# Editing a nanobody against a bacterial NAD(P)H-binding protein

Target, a bacterial NAD(P)H-binding protein with a PF13460 domain: MEHLANILANKNTRLLVVGGAGSLYTDESLTTQLFTTPDFPTDYYPIASNAAKGLDVLRKRNDVKWTYVSPAAEFEYDWERKGEYQLAGEVFTVNAEGKSELSYADYAIAMVDEAEKGNHINQRISVLWK

Starting nanobody, numbered sequentially rather than by an antibody scheme: QVKLQQSGGGLVQPGGSLRLSCAASESISNVIRAGWYRQAPGNQRELVATILFDTFAKYADSVKGRFTISRDNAKNTVYLQMNNLEPGDTAVYYCNLRTFFGRRPREEYWGQGTQVTVSS

Predicted starting complex, target first:
């Protein structure tokens, strides 16, 4: 991450990053990240920890136009395209059914929408099905 | 294959309490989501409660403040504590688990159902 940020420093190019859900915060205090909680899935921790480090690098950069896009907790390749996603911010969000789900297909739609008309410059956003 | 064994249902008077149990045949340390659903005769199955990461609980409006979902990973068991029961809570209750590691085969596992009857 750091090398890519150095290359893009002070350029008009946007950097859109496929992020991880583990660095989302548990509440509005923005103090505790999901992957640091004791009940976080043990097999997911190494991936989530590494993805969080990438975000930490970007947060220190004001000279790069970055957007870090965190998927849902349940993020599946072979799930259908629904065409109905919602955006959230730094806090882990669930829908009315208490679920955090997203297909790769709908994540791709959200990334294209952000690239074409989004303006979440130097922000982390998150994506989940409605 | 994870198997879910439910227990703890039965007949109770209005205002009473029950605790439903859902015991998994394997470790639940990699379970992302646990839930409880219910179905009364002639109705569709409805959500009662879910919990993600043992931290983010969500409840149907009809049960908020009365029901509590929880997990005990050491016992491989998910619970639904039901307090101040009403006749409208009469239904068959089903537990549901969703595991994280997406190797084959798995997605969601369902318990066999437990009858809860609230009657004076």
């Amino acid at each position: 991450m750091e090398h890519l940020a150095n290359i893009l420093a002070n350029k008009n190019t946007r950097l859109l990053v496929v992020g991880g859900a583990g660095s989302l915060y548990t509440d509005e205090s923005l103090t505790t990240q999901l992957f640091t909680t004791p009940d976080f899935p043990t097999d997911y921790y190494p991936i989530a920890s590494n993805a969080a480090k990438g975000l930490d690098v970007l947060r220190k950069r004001n000279d790069v136009k970055w957007t870090y896009v965190s998927p849902a907790a349940e993020f599946e390749y072979d799930w259908e395209r629904k065409g109905e996603y919602q955006l959230a911010g730094e806090v882990f969000t669930v829908n009315a059914e208490g679920k955090s789900e997203l297909s790769y297909a709908d994540y791709a739609i959200a990334m294209v929408d952000e690239a074409e008309k989004g303006n979440h410059i130097n922000q982390r956003i998150s994506v989940l099905w409605k | 294959q994870v198997k879910l064994q439910q227990s703890g249902g039965g007949l109770v008077q209005p205002g009473g309490s029950l605790r439903l149990s859902c015991a998994a045949s394997e470790s639940i340390s990699n379970v992302i989501r646990a839930g409880w659903y219910r179905q009364a005769p002639g109705n569709q199955r409805e959500l009662v409660a879910t919990i993600l990461f043992d931290t983010f609980a969500k409840y149907a409006d009809s049960v908020k403040g009365r029901f509590t979902i929880s997990r005990d990973n050491a016992k491989n068991t998910v619970y639904l504590q039901m307090n101040n029961l009403e006749p409208g809570d009469t239904a068959v209750y089903y537990c549901n688990l969703r595991t994280f590691f997406g190797r084959r085969p798995r997605e969601e596992y369902w318990g066999q159902g437990t009858q809860v009857t609230v009657s004076s």

All structures and binding outcomes here were computational predictions, and none was measured.

Mutant 1. L52K replaced a CDR2 leucine that rested against the target's Phe92. The nanobody became far less likely to bind, by the model. No reliable pose emerged, so the lysine's contacts were unknown, but burying a charge beside an aromatic ring was plausibly costly. The starting design remained the baseline.

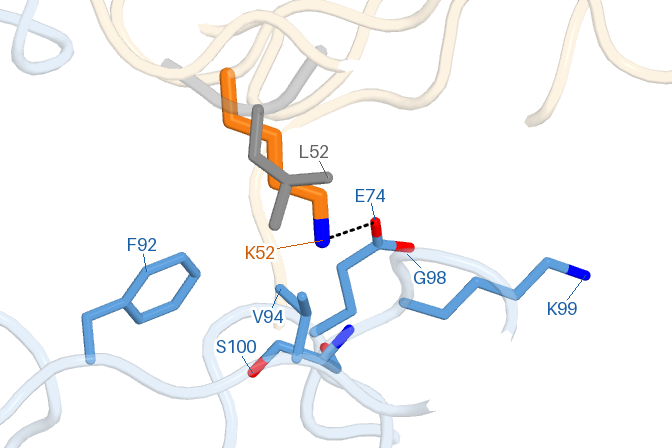
L52K near the target's Phe92, Val94 and Lys99, with the old side chain gray, the new one orange and target residues blue. Each close-up shows one of several predicted models, with close polar atoms joined by dashes; only those that persist from model to model count as bonds in the text.

Mutant 2. K58Y changed a CDR2 lysine that lay along the target's loop at Ala96, Glu97 and Gly98. This edit was predicted to improve binding and entered the baseline. Tyr58 still covered Glu97 and Gly98 and added a hydrogen bond to the Ala96 backbone. A rigid, flat ring probably suited this exposed loop better than a flexible chain.

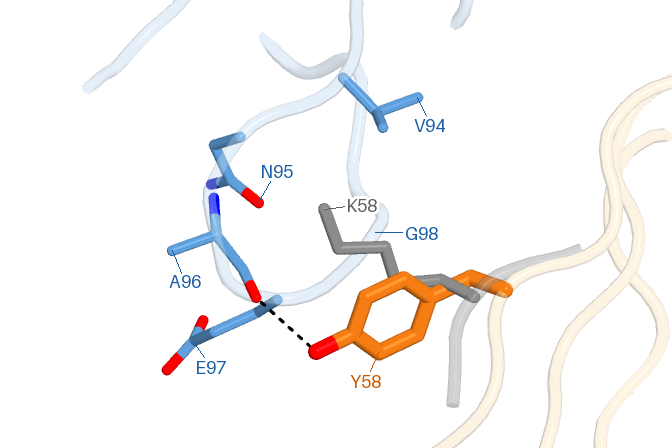
K58Y beside the target loop from Val94 to Gly98.

Mutant 3. F56Y added a hydroxyl to a CDR2 ring that touched the target's Thr26, Leu34 and Phe92. The score was essentially unchanged, and the baseline stood. Tyr56 kept Phe92 but exchanged the other partners for Val94, apparently an even trade.

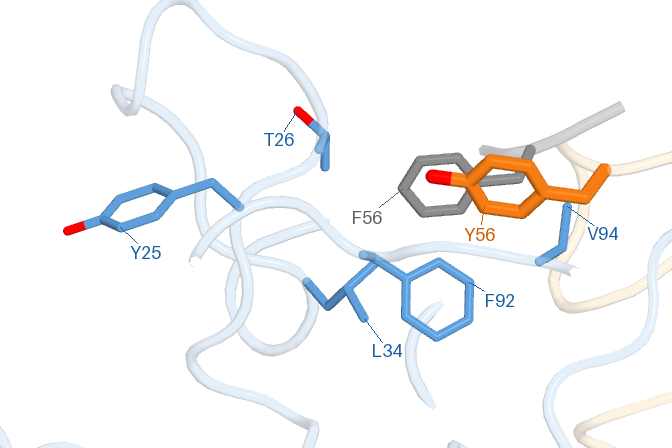
F56Y with the target's Thr26, Leu34, Phe92 and Val94.

Mutant 4. L52Y put an aromatic ring in place of the leucine that leaned on the target's Phe92. The mutant was superior by the score and became the baseline. Tyr52 packed against Ala73, Glu74, Phe92, Val94, Lys99 and Ser100, and hydrogen-bonded to Glu74 and the Ser100 backbone. It seemed to fill a pocket that leucine had left partly empty, offering a ring to the nonpolar surfaces and a hydroxyl to the polar ones.

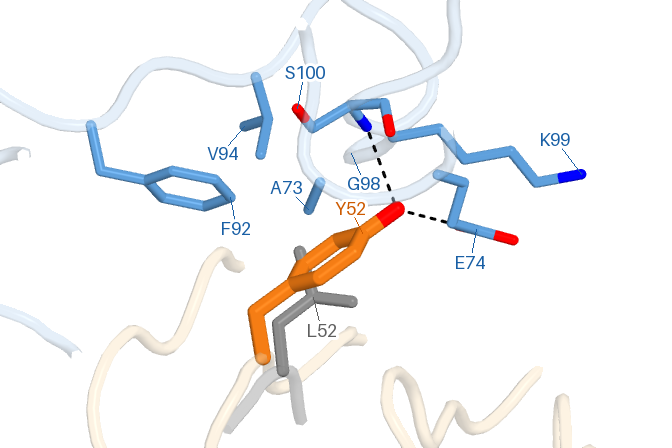
L52Y among the target's Ala73, Glu74, Phe92, Val94, Lys99 and Ser100.

Mutant 5. T50N altered a CDR2 threonine that touched the target's Gly98 and hydrogen-bonded to its backbone. Predicted binding held level, so the edit was dropped. Asn50 lost the packing but preserved the bond, suggesting that either small polar side chain could serve here.

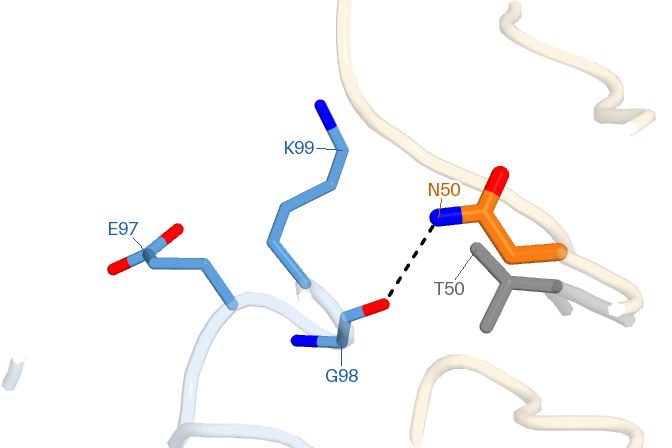
T50N next to the target's Glu97, Gly98 and Lys99.

Mutant 6. F101D substituted an acid for a CDR3 phenylalanine that sat against the target's Tyr44. The model found the nanobody about as likely to bind as before, and the baseline was retained. Asp101 only grazed the target's Asp43. The lost ring contact had probably contributed little.

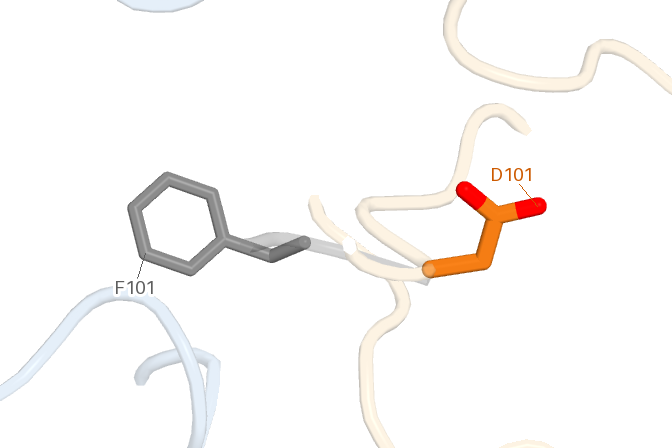
F101D with the old binder superimposed on the new pose and no target residue near enough to be drawn.

Mutant 7. E108D shortened a CDR3 glutamate that had no lasting contact with the target. There was no appreciable predicted gain or loss, and the edit was left behind. Asp108 also stayed clear of the target, so keeping the charge while trimming the chain presumably mattered little.

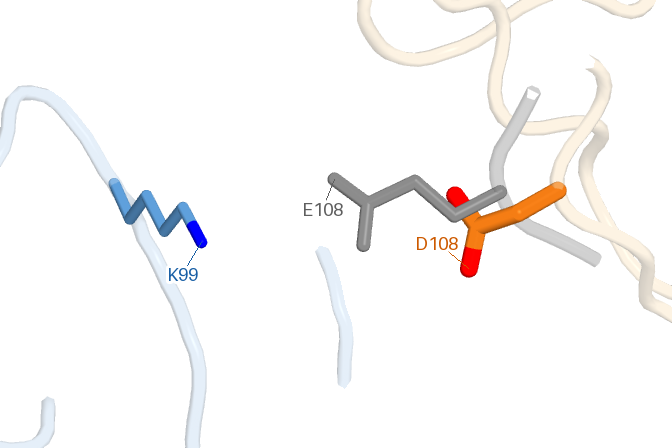
E108D with the target's Lys99.

Mutant 8. Y52F+F56N removed the hydroxyl from Tyr52, which bonded to the target's Glu74 and Ser100, and the ring from Phe56, which contacted the target's Phe92 and Val94. The pair was predicted to impair binding and was discarded. Phe52 occupied much the same pocket without the hydrogen bonds, while Asn56 touched Phe92 and bonded to the Thr26 backbone. The missing hydroxyl was a plausible cause, although the effects of the two edits could not be separated.

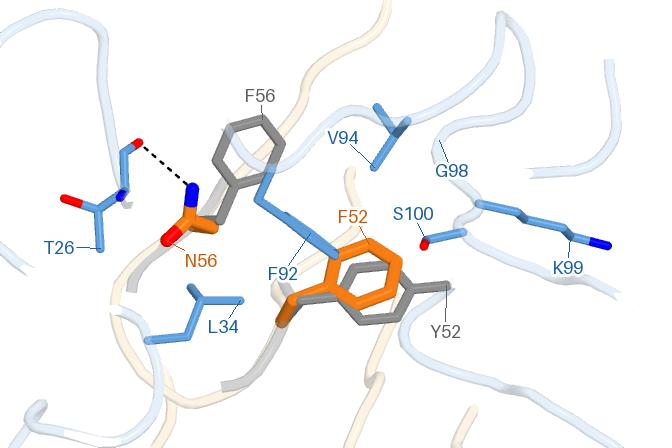
Y52F+F56N with the target's Thr26, Phe92, Val94, Lys99 and Ser100.

Mutant 9. N30L+R33K changed two CDR1 residues. Asn30 had hydrogen-bonded to the target's Thr42 and Asp43, while Arg33 had formed a salt bridge with the target's Glu74 and lain against its Lys99. A large predicted loss followed, and the baseline stayed as it was. Leu30, whose side chain could not hydrogen-bond, lost steady contact, whereas Lys33 bridged to Glu74 and Glu101. The loss of a polar anchor or of arginine's broad charged group may have mattered, but neither edit was tried alone.

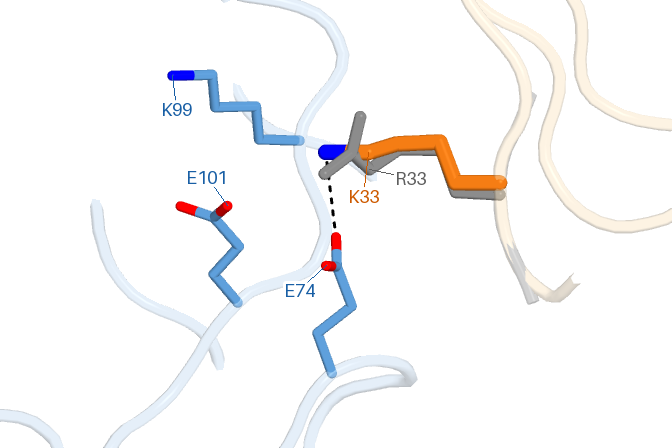
R33K with the target's Glu74, Lys99 and Glu101.

Mutant 10. S29E+Y58H+R104T spanned all three CDRs. Ser29 had brushed the target's Pro41 and Thr42, Tyr58 now rested on its Val94 and Gly98, and Arg104 paired with its Glu76 and touched Tyr77. The combination scored on a par with the baseline and was not adopted. Glu29 remained peripheral, Thr104 lost contact, and His58 kept both of the tyrosine's partners. Another flat ring seemed acceptable at position 58, though opposing effects could have cancelled.

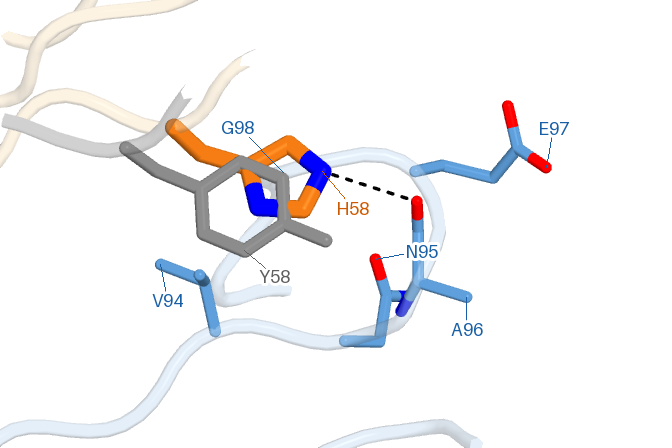
Y58H along the target loop from Val94 to Gly98.

Mutant 11. Y58L exchanged the ring lying on the target's Val94 and Gly98 for a branched aliphatic side chain. This mutant was inferior by the score, so Tyr58 stayed. Leu58 held Val94 but no longer covered Gly98, and the nanobody's Asn30 also let go of the target's Asp43. Taken with the lysine and histidine variants, this suggested that the loop favored a flat ring over hydrophobicity alone.

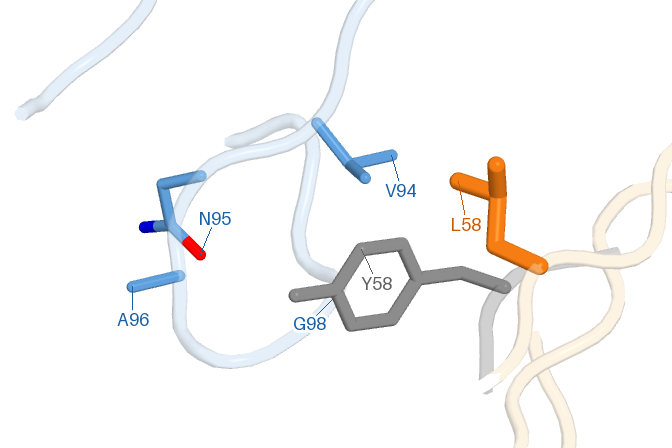
Y58L with the target's Val94, Asn95, Ala96 and Gly98.

Mutant 12. F101G removed the CDR3 side chain that touched the target's Tyr44. Predicted binding hardly moved, and the baseline was kept. Gly101 made no persistent contact, though the neighboring Phe100 settled against the target's Asp43. As with F101D, the ring appeared dispensable.

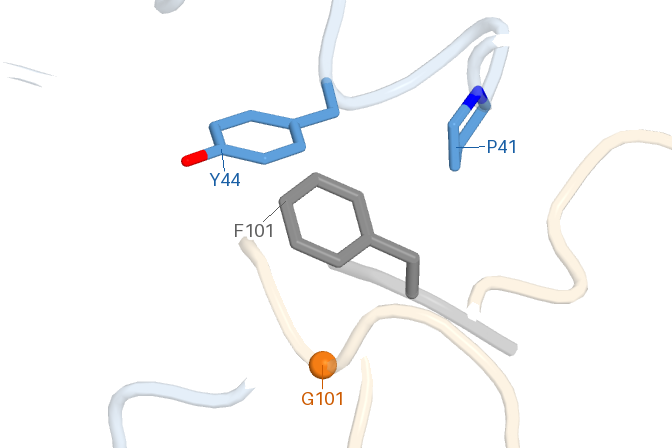
F101G near the target's Pro41 and Tyr44.

Mutant 13. N30H replaced the asparagine that bonded to the target's Asp43 side chain and to the backbone of Thr42 and Asp43. By the model, the nanobody was neither more nor less likely to bind, and Asn30 was retained. His30 preserved only the bond to the Asp43 side chain. A polar residue seemed sufficient here, even without the backbone bonds.

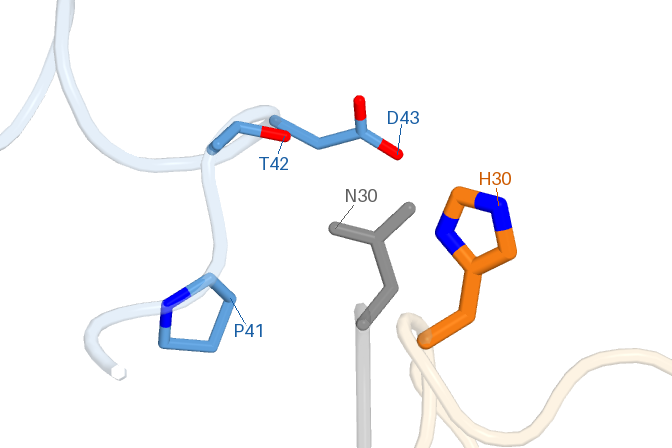
N30H beside the target's Pro41, Thr42 and Asp43.

Mutant 14. T55I made a CDR2 residue more hydrophobic where it met the target's Thr37. The score showed no real difference, leaving the baseline in place. Ile55 touched Thr26 as well as Thr37, but the nanobody's Asn30 and Arg104 lost some interactions. The added packing may have been too small to matter, or offset by those losses.

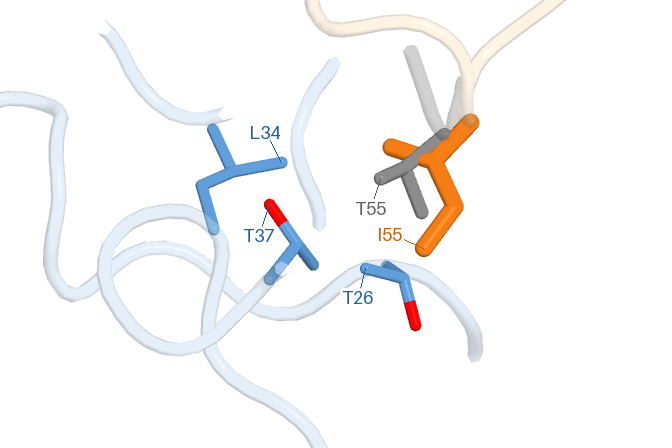
T55I with the target's Thr26, Leu34 and Thr37.

Mutant 15. R104T, this time alone, removed the arginine that formed a salt bridge with the target's Glu76 and lay against Tyr77. The predicted effect was neutral, and the edit was not kept. Thr104 made no stable contact. The bridge had also vanished in several other neutral mutants, so it was probably a loose surface pairing worth little.

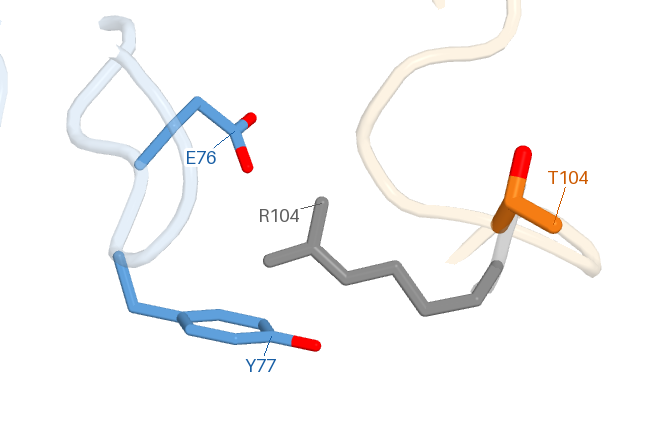
R104T near the target's Glu76 and Tyr77.

Mutant 16. F56S+F100R+G102V shrank Phe56, which touched the target's Phe92 and Val94, and changed two CDR3 residues that had no steady contacts in the baseline. The result was a predicted gain, and all three edits were carried forward. Ser56 lost contact, but Arg100 formed a salt bridge with the target's Glu76 and hydrogen bonds to Tyr44 and the Phe75 backbone. Val102 packed against Asp43, Tyr44 and Ile47 in a target helix, with its backbone bonded to Asp43. The new CDR3 contacts probably outweighed any cost of losing the ring, though no single edit could be credited.

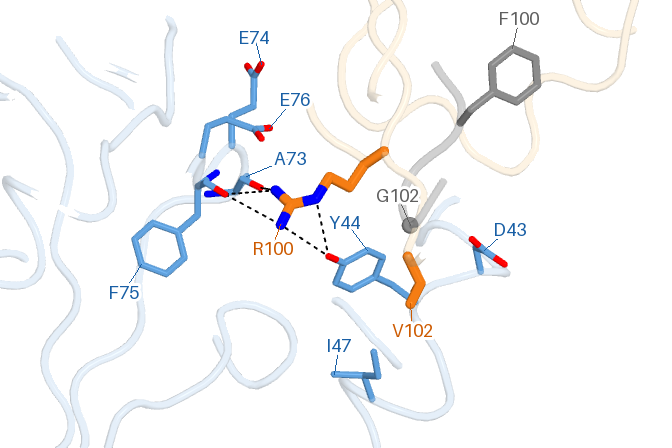
F100R+G102V with the target's Asp43, Tyr44, Ile47 and Glu76, the old binder being superimposed on the new pose.

Mutant 17. D54G+R98V removed two charges. Asp54 in CDR2 had hydrogen-bonded to the target's Thr37 and the Asp39 backbone while sitting near the negative charge of Asp39, and Arg98 in CDR3 had paired with the target's Glu74. The mutant was more likely to bind, by the model, and became the baseline. Gly54 and Val98 only skimmed the target, while the nanobody's Thr55 gained packing against the target's Leu34. Relief of repulsion at Asp39 was a plausible reason, and the nanobody's Arg33 and Arg106 paired with Glu74, perhaps making Arg98 redundant. Neither edit was isolated.

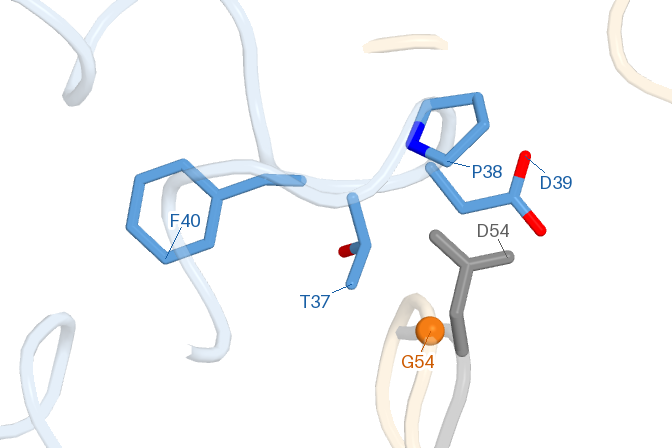
D54G beside the target's Thr37, Pro38, Asp39 and Phe40.

Mutant 17 was the best design overall and was far superior to the starting nanobody by the score, with a confidently predicted interface. It carried L52Y+D54G+F56S+K58Y+R98V+F100R+G102V.

Final sequence: QVKLQQSGGGLVQPGGSLRLSCAASESISNVIRAGWYRQAPGNQRELVATIYFGTSAYYADSVKGRFTISRDNAKNTVYLQMNNLEPGDTAVYYCNLVTRFVRRPREEYWGQGTQVTVSS

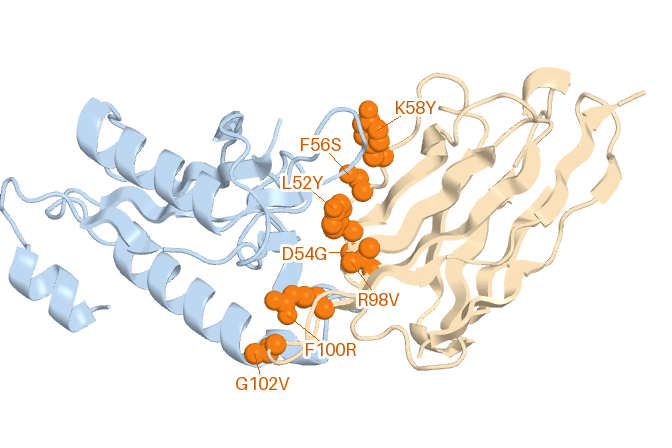
The final complex, with the target pale blue, the nanobody pale orange and side chains that differ from the start as orange spheres.

Against this target, the predictions favored an aromatic core in CDR2. The best-supported choices were tyrosine at nanobody position 52, filling the pocket by the target's Phe92 and Val94 while bonding to Glu74 and Ser100, and a flat ring at 58, covering the target's Val94 to Gly98. The nanobody's Phe53 lay against the target's Leu34, Phe40, Pro41 and Ala73 in the final model, but was never varied.

Around that core, the favored design placed polar side chains at 30 and 50, next to the target's Thr42 and Gly98, and arginines at 33, 100 and 106, facing the target's Glu74, Glu76 and Glu101. It also had a compact hydrophobic residue at 102, by the target's Tyr44 and Ile47, and no acid at 54, although the edits at 54, 100 and 102 were only judged in combinations.

The predictions argued against lysine at 52, leucine at 58, and the pairs Y52F+F56N and N30L+R33K. The edits tried at 101, 104 and 108 made little predicted difference, and the ring at 56 could be given up alongside the CDR3 edits. Well-fitted rings with hydrogen-bond partners were favored more consistently than extra surface contacts or salt bridges alone.